Engineering a nanobody against a Myb/SANT-like domain-containing protein

The starting design was a nanobody (VHH) modelled against a largely helical surface of a Myb/SANT-like domain-containing protein from Coptis chinensis. All structures and outcomes described here were computed, and none was tested by experiment.

Target sequence, possibly one domain of the protein: MANDCESSVKTEDKKGKMRWTTAMDNVFLGTLVEATRDGKRCGMTKWQDFVWKSMRPALSEIAEEEVQQSHIDNRLRQMRLEYRNFLELKGRSVVAYIPAKQKLEASNDYWRENMKNEKESKKFKTFRDRGIKWDFERLTIVMG

Starting nanobody, numbered sequentially rather than by an antibody scheme: EVQLVESGGGLVQAGGSLRLSCVASGIKDLRGYSAWYRQPPGNERDWVATIVYDITVSADSVKGRFTVSRDNAKNTLYLQMNSLEPEDTATYYCWDLRNDIWGQGTLVTVSS

Predicted structure:
């Protein structure tokens, strides 16, 4: 089969949002994890064309509407942003990562002194309270 | 050399059942993402069902009648087909993302 890398990540789209469920996320992320482990990635945000084509029927069935490449690209972007934001904070020397909960911790003094910006403090509190949204191990395989 | 070999097809009367098997031979197992497709005579190959780890999804046309499963120890993918209809007549193919190959197919003919 052709191993041509195809990605629409470069093309910005403005289509309406698809409602993603946990089941859809698991199919999407699970497929990309396996594709990445088996060497089907051909760029930072590119996988071989058949990977994308293979997941769309299953995603569309779960969503009960046609899932297009633009919906997939948008979800990948969302996951990549979440992963990057989490890694940025996790990498700070005074921040601890709690693997069992996929959460971040720091002393109360650190939070008070370093979270003056409302946008950044909300982001940090999200990772402290909720943790990273998707499975961190899987995100690391796919996004790392 | 890795091969996927489908089996279990044949002639069956409407309302009957068949179980298809897809056995992977070679080095890589069928873990992760595997799928069944079918090609009715003179038509395009259509998606039937997918299994990703523990998650299974089937096309609306076969939902409730077909069940995909996998036995990792036997390196085998299954498609249990119940309540077969003449419209299910097709050559059935398995595909596996990890091995990125198709089998040769197994013909299912459902007579009325």
């Amino acid at each position: 089969m052709a191993n041509d890398c195809e990605s629409s990540v470069k093309t910005e789209d403005k289509k309406g949002k698809m409602r993603w469920t946990t089941a859809m996320d698991n199919v999407f992320l699970g497929t990309l994890v396996e594709a990445t482990r088996d060497g089907k990635r051909c760029g930072m945000t590119k996988w071989q064309d058949f990977v994308w084509k293979s997941m769309r029927p299953a995603l569309s069935e779960i969503a009960e509407e046609e899932v297009q490449q633009s919906h997939i690209d948008n979800r990948l972007r969302q996951m990549r942003l979440e992963y990057r934001n989490f890694l940025e904070l996790k990498g700070r020397s005074v921040v601890a990562y709690i693997p069992a909960k996929q959460k971040l911790e720091a002393s109360n003094d650190y939070w008070r002194e370093n979270m003056k910006n409302e946008k950044e403090s909300k982001k940090f509190k999200t990772f402290r309270d909720r943790g990273i949204k998707w499975d961190f191990e899987r995100l690391t395989i796919v996004m790392g | 050399e890795v091969q996927l070999v489908e089996s279990g097809g044949g002639l069956v009367q409407a309302g009957g059942s068949l179980r298809l098997s897809c056995v992977a031979s070679g080095i890589k197992d069928l873990r992760g993402y595997s799928a069944w497709y079918r090609q009715p005579p003179g038509n395009e190959r259509d998606w039937v069902a997918t299994i990703v780890y523990d998650i299974t999804v089937s096309a609306d046309s076969v939902k409730g009648r077909f069940t995909v499963s996998r036995d990792n120890a036997k390196n085998t993918l299954y498609l249990q087909m119940n309540s077969l209809e003449p419209e299910d007549t097709a050559t059935y193919y398995c595909w596996d993302l990890r091995n990125d190959i198709w089998g040769q197919g197994t013909l299912v003919t459902v007579s009325s």

In CDR1, Tyr33 lay against target Thr31 and Ser54. In CDR2, Val52, Tyr53 and Ile55 lined the target helix bearing Asn26, Gly30 and Glu34, while Thr50 and Val57 joined framework Trp47 around target Ala58. Framework Asp60 and Lys63 both engaged target Glu61. From CDR3, Trp95, Leu97 and Asp100 gathered around target Phe50, and Arg98 formed a salt bridge with target Asp38. Each trial modified the best nanobody so far, called the reference, and was compared with it.

Trial 1 combined p.Val52Gln and p.Ser58Tyr in CDR2 and ranked worse. Val52 had rested on target Gly30, whereas Ser58 only grazed target Glu61. A helical glycine leaves a shallow hollow that may suit valine better than a long, polar glutamine, but the variant could not be placed reliably and neither replacement was tested alone.

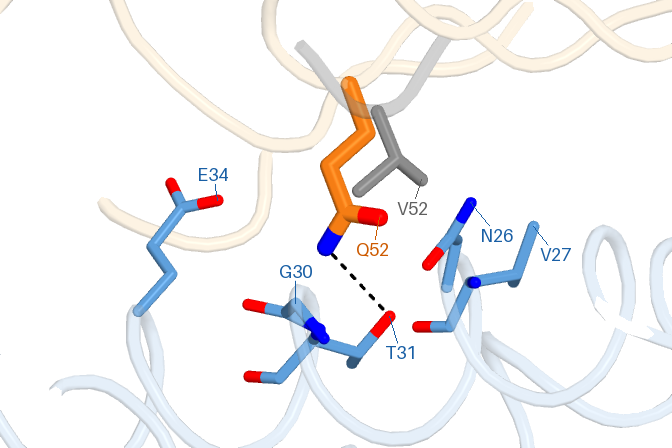
The replacement p.Val52Gln, with the old side chain in gray, the new one in orange, and target Asn26, Val27, Gly30, Thr31 and Glu34 in blue. Dashes in these pictures mark polar contacts in a single prediction; only those that persist from model to model count as bonds in the text.

In trial 2, p.Arg31Ser was predicted to bind far better and became the reference. Despite its complementary charge, this CDR1 arginine had only brushed target Glu34. Serine also made little contact, near target Glu34 and Asp38, but the backbone of neighbouring binder Gly32 gained a hydrogen bond to Glu34, while binder Leu97 lost contact with that glutamate. Removing a bulky, poorly engaged side chain probably let the loop settle against the helix.

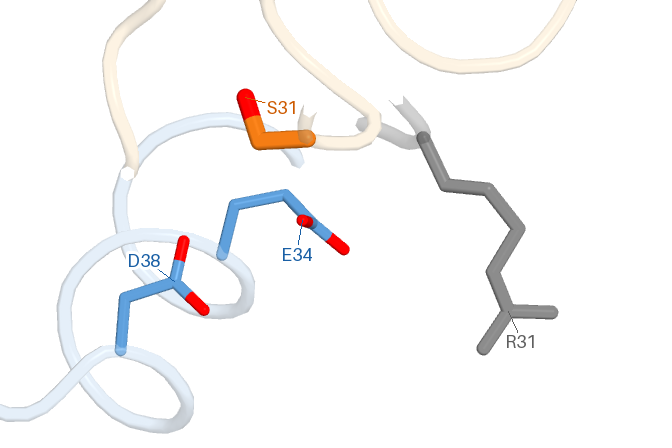
The replacement p.Arg31Ser beside target Glu34 and Asp38.

Trial 3 paired p.Val52Ile with p.Leu97Val and ranked far worse. The nanobody shifted: position 52 moved from target Gly30 to Thr31, Ser54 and Met55, and position 97 from target Ala35 to Phe50 and Ser54. Although new contacts formed, binder Gly32 and Tyr33 lost their hydrogen bonds to target Glu34 and the Ser54 backbone, respectively. Even conservative hydrophobic replacements could thus rearrange an interface.

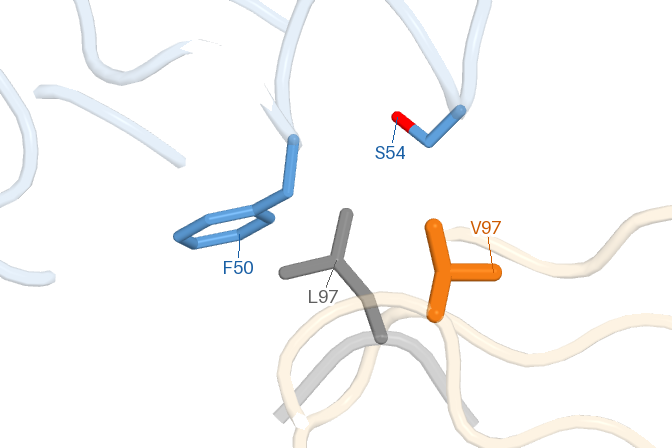
The replacement p.Leu97Val with target Phe50 and Ser54, the old binder superimposed on the new pose.

With p.Leu97Gly alone, trial 4 was predicted to bind far worse. Leucine had touched target Ala35, and without it no dependable binding arrangement emerged. Glycine removes hydrophobic surface and frees the backbone, either of which may have unsettled CDR3 in this particular sequence.

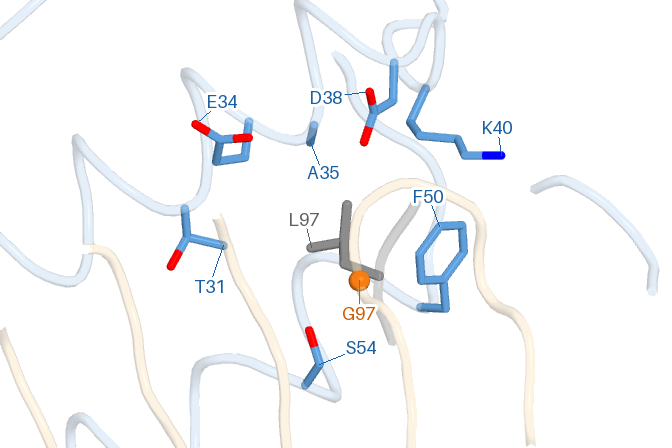
The replacement p.Leu97Gly amid target Glu34, Ala35, Asp38 and Phe50.

Trial 5 introduced p.Tyr53Glu and p.Ile55Gly into CDR2 and ranked worse. Tyr53 had covered target Gly30 and Glu34 and hydrogen-bonded to the latter. Glu53 instead put a negative charge beside that carboxylate, although it and binder Asp54 formed salt bridges with target Arg138. Gly55 gave up the contact with target Asn26, and binder Val52 left target Gly30. Repulsion and lost packing apparently outweighed the new ion pairs.

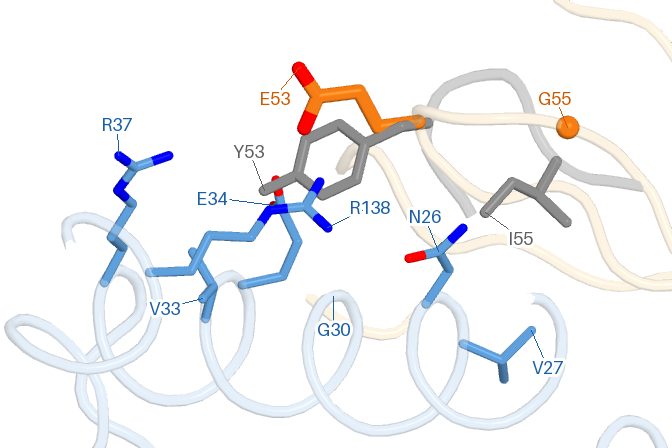
The replacements p.Tyr53Glu and p.Ile55Gly with target Asn26, Gly30, Glu34 and Arg138.

The variant in trial 6, carrying p.Gly32Asp and p.Tyr53Arg, ranked worse. Arg53 exchanged the tyrosine's contacts for a salt bridge with target Glu34, but approached the positive target residues Arg37 and Arg138. Asp32 pressed its negative charge against Glu34, where glycine had made a backbone hydrogen bond. This patch of mixed charges seemed hard to satisfy with either sign at position 53, although both attempts included a second replacement.

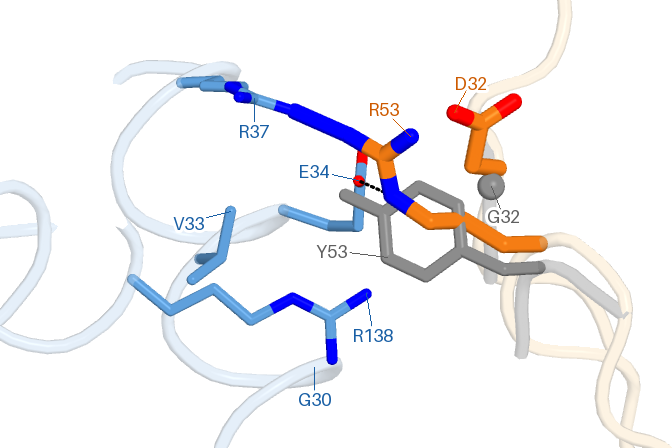
The replacements p.Gly32Asp and p.Tyr53Arg with target Glu34, Arg37 and Arg138.

Trial 7 tested p.Val57Arg with p.Leu97Gln, and the pair was predicted to bind far worse. Val57 had nestled among target Ala58, Glu61 and Ile62, and Leu97 against target Ala35. Long polar side chains plausibly fitted these largely nonpolar contacts poorly, but the modelled complex was too uncertain to show how.

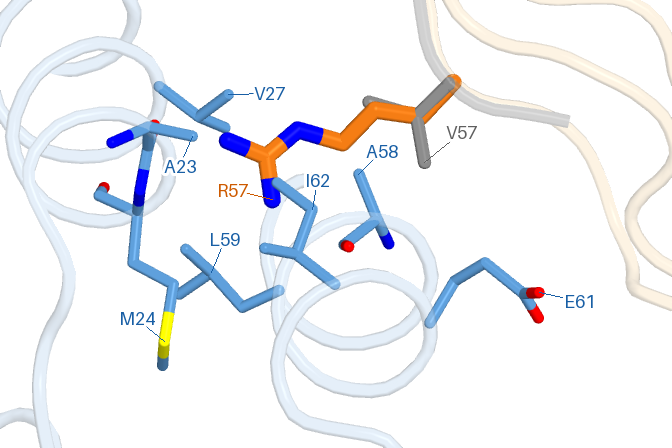
The replacement p.Val57Arg, overlaid on the earlier pose, with target Val27, Ala58, Glu61 and Ile62.

In trial 8, p.Ser31Phe ranked far worse. The ring scarcely reached target Glu34, and the hydrogen bond from binder Gly32 to that residue disappeared. Arginine and phenylalanine differ chemically but are both large, so their poor showing against serine suggested that size mattered at position 31.

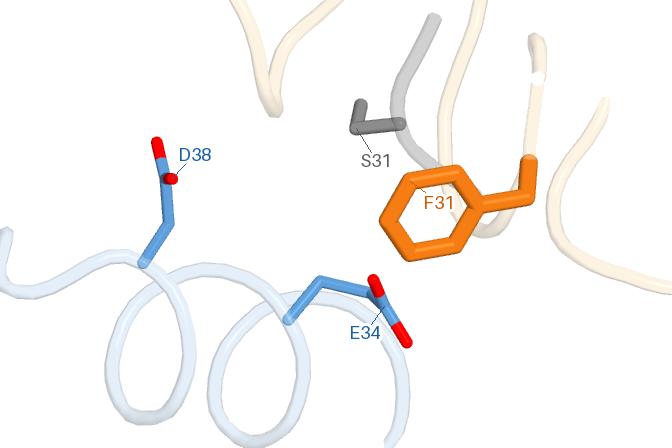
The replacement p.Ser31Phe next to target Glu34 and Asp38.

Trial 9 joined p.Tyr53Ser to p.Ser58Tyr and was predicted to bind better, so both entered the reference. Ser53 gave up the ring's packing but kept a hydrogen bond to target Glu34, and Tyr58, like the serine before it, only skimmed target Glu61. Binder Ser31 gained a hydrogen bond to target Asp38 as Gly32 lost its own to Glu34. A small, neutral hydroxyl group appeared sufficient at position 53, though the gain could not be assigned to either replacement. The tolerance of Tyr58 also cast suspicion on Gln52 in trial 1.

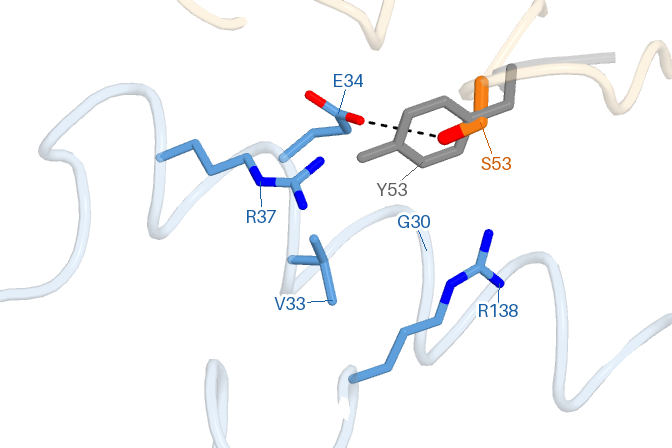
The replacement p.Tyr53Ser with target Gly30, Val33, Glu34, Arg37 and Arg138.

Together, p.Ile55Val and p.Arg98Leu ranked far worse in trial 10. Arg98 had supplied a salt bridge to target Asp38 and backbone hydrogen bonds with target Asp38 and Lys40, whereas leucine merely leaned on Asp38. The shorter Val55 hardly reached target Asn26 and Val27. Losing the polar anchor in CDR3 was a likely cause, but looser CDR2 packing may have contributed.

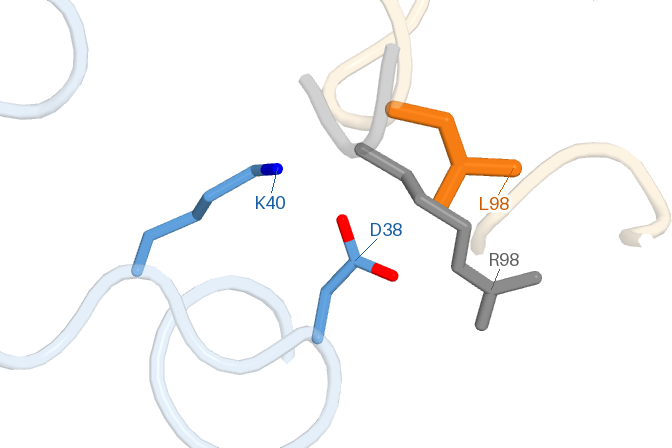
The replacement p.Arg98Leu beside target Asp38 and Lys40.

Trial 11 made p.Leu97Gly and p.Asp100Asn in CDR3, ranked better and became the reference. Leu97 had by then lain against target Ala35, Asp38 and Phe50, and glycine retained only glancing contacts. Asn100 stayed on target Phe50, as aspartate had, but without a charge beside the ring. Meanwhile, binder Tyr33 gained hydrogen bonds to target Ser54 and the Met55 backbone. Because the same glycine had been very costly in trial 4, its effect evidently depended on context, whether Asn100, the CDR2 replacements from trial 9, or both.

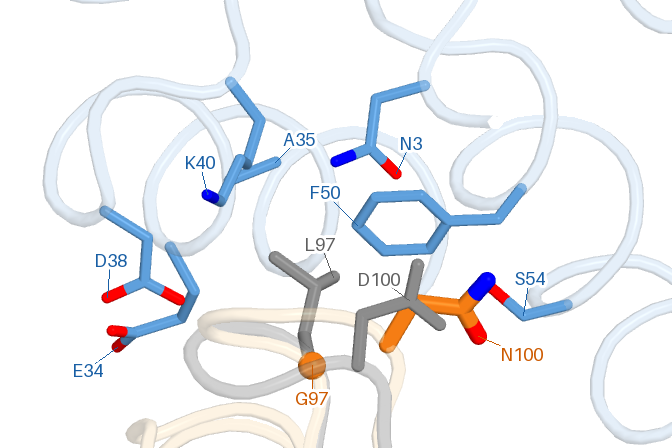
The replacements p.Leu97Gly and p.Asp100Asn with target Ala35, Asp38, Lys40 and Phe50.

In trial 12, p.Ala59Leu ranked about the same and was not retained. Both side chains at this CDR2 position made only marginal contact with target Glu61. Binder Val57 and Lys63 lost their contacts with that glutamate, including the salt bridge, and the contacts did not explain why this carried no evident cost.

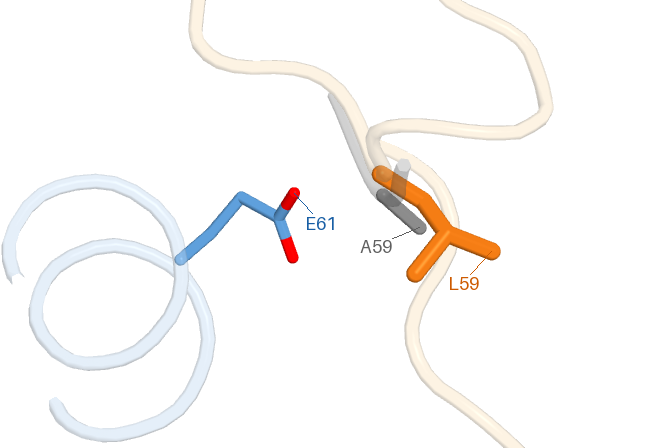
The replacement p.Ala59Leu near target Glu61.

Trial 13, with p.Gly32Phe and p.Ala59Thr, was predicted to bind far worse. The original residues had lightly touched target Glu34 and Glu61, respectively, and the variant found no well-defined position on the target. Since position 59 had accepted leucine, the likelier cause was a ring crowding CDR1 where glycine had allowed a close approach.

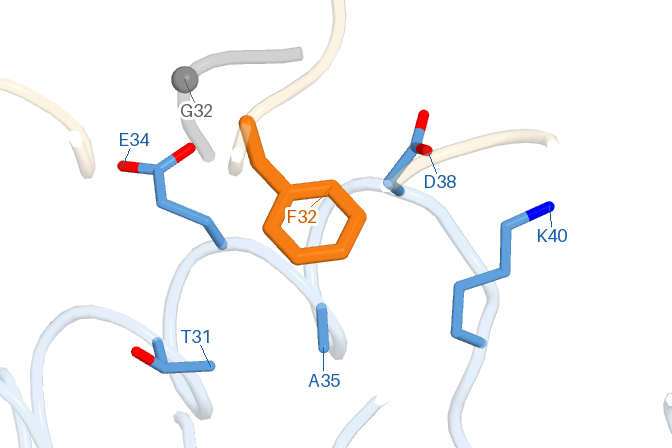
The replacement p.Gly32Phe among target Thr31, Glu34, Ala35, Asp38 and Lys40.

The combination of p.Tyr33Thr and p.Asn100Thr in trial 14 ranked far worse. Tyr33 had spanned target Thr31, Glu34 and Ser54 while hydrogen-bonding to Ser54 and Met55, and Asn100 had adjoined target Phe50. The new contacts could not be established. Threonine keeps a hydroxyl group but probably lacked the reach to do the tyrosine's work, although position 100 may have shared the blame.

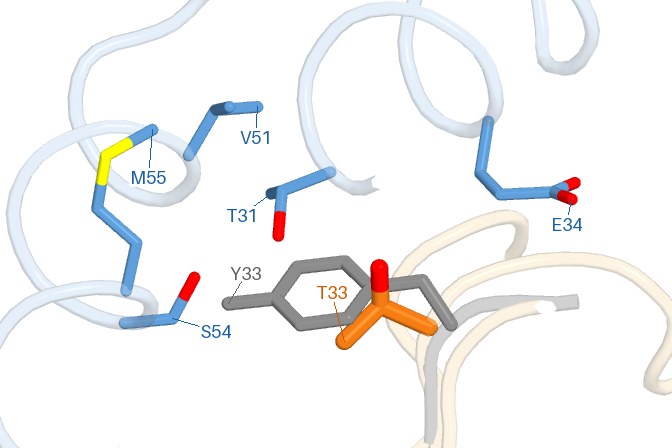
The replacement p.Tyr33Thr, overlaid on the earlier pose, with target Thr31, Glu34, Ser54 and Met55.

In trial 15, p.Ile55Leu was predicted to bind about as well as the reference, which stayed unchanged. Leucine preserved the contact with target Asn26 and extended to target Val27. Either isomer seemed to fill this site adequately, and the added contact brought no clear advantage.

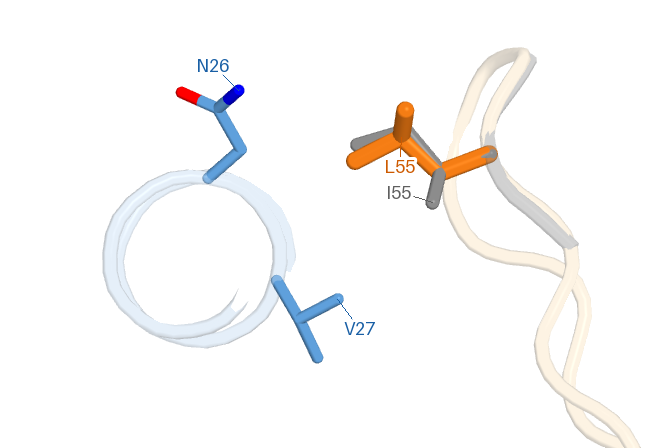
The replacement p.Ile55Leu beside target Asn26 and Val27.

Trial 16 combined p.Ser53Asn and p.Asn100Ser and ranked far worse. Ser53 had hydrogen-bonded to target Glu34 and Asn100 had rested on target Phe50, but the variant yielded no trustworthy complex. Both sites remained polar and neutral, which suggested that length and geometry mattered at one or both.

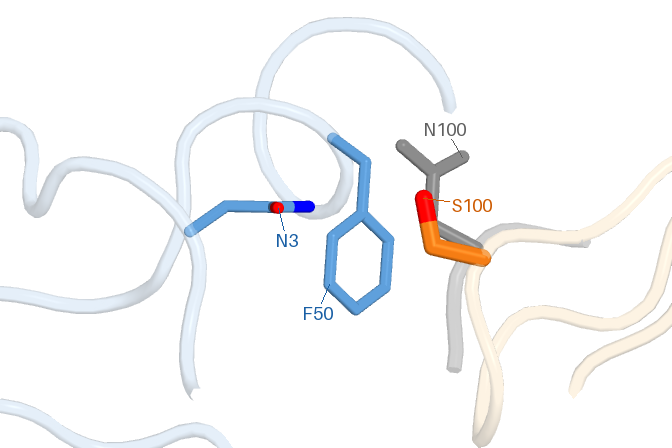
The replacement p.Asn100Ser with target Asn3 and Phe50.

The best design was therefore that of trial 11, carrying p.Arg31Ser, p.Tyr53Ser, p.Ser58Tyr, p.Leu97Gly and p.Asp100Asn. It ranked far better than the starting nanobody, and its interface was predicted with confidence.

Final sequence: EVQLVESGGGLVQAGGSLRLSCVASGIKDLSGYSAWYRQPPGNERDWVATIVSDITVYADSVKGRFTVSRDNAKNTLYLQMNSLEPEDTATYYCWDGRNNIWGQGTLVTVSS

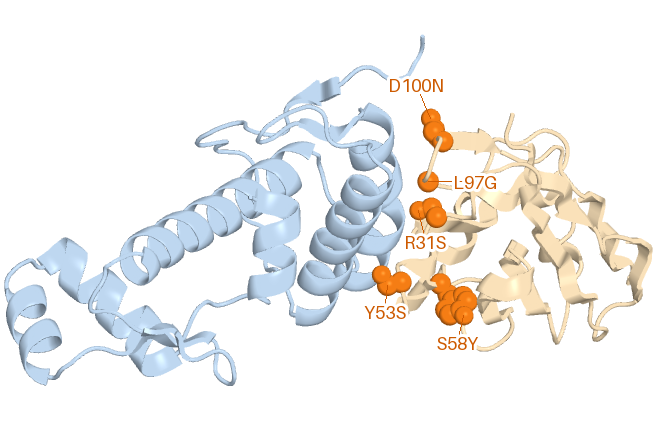
The whole final complex, with the target in pale blue, the binder in pale orange and side chains that differ from the start as orange spheres.

Against this target, the predictions favored a binder that kept Tyr33 reaching between target Thr31 and Ser54, Trp47 and Val57 around target Ala58, and Trp95 on target Phe50. Aliphatic side chains completed the packing, with valine at 52 over target Gly30 and isoleucine or leucine at 55 against target Asn26. The target's acidic Glu34 and Asp38 were best met by small hydrogen-bonding serines at binder positions 53 and 31, together with glycine at 32 and a positive Arg98. Asparagine at 100, beside target Phe50, was favored jointly with glycine at 97. The predictions argued against bulk at binder position 31 and, less directly because the replacements came in pairs, against a large or acidic residue at 32, charge at 53, long polar side chains at 52 and 57, and removal of the Tyr33 ring or the Arg98 charge.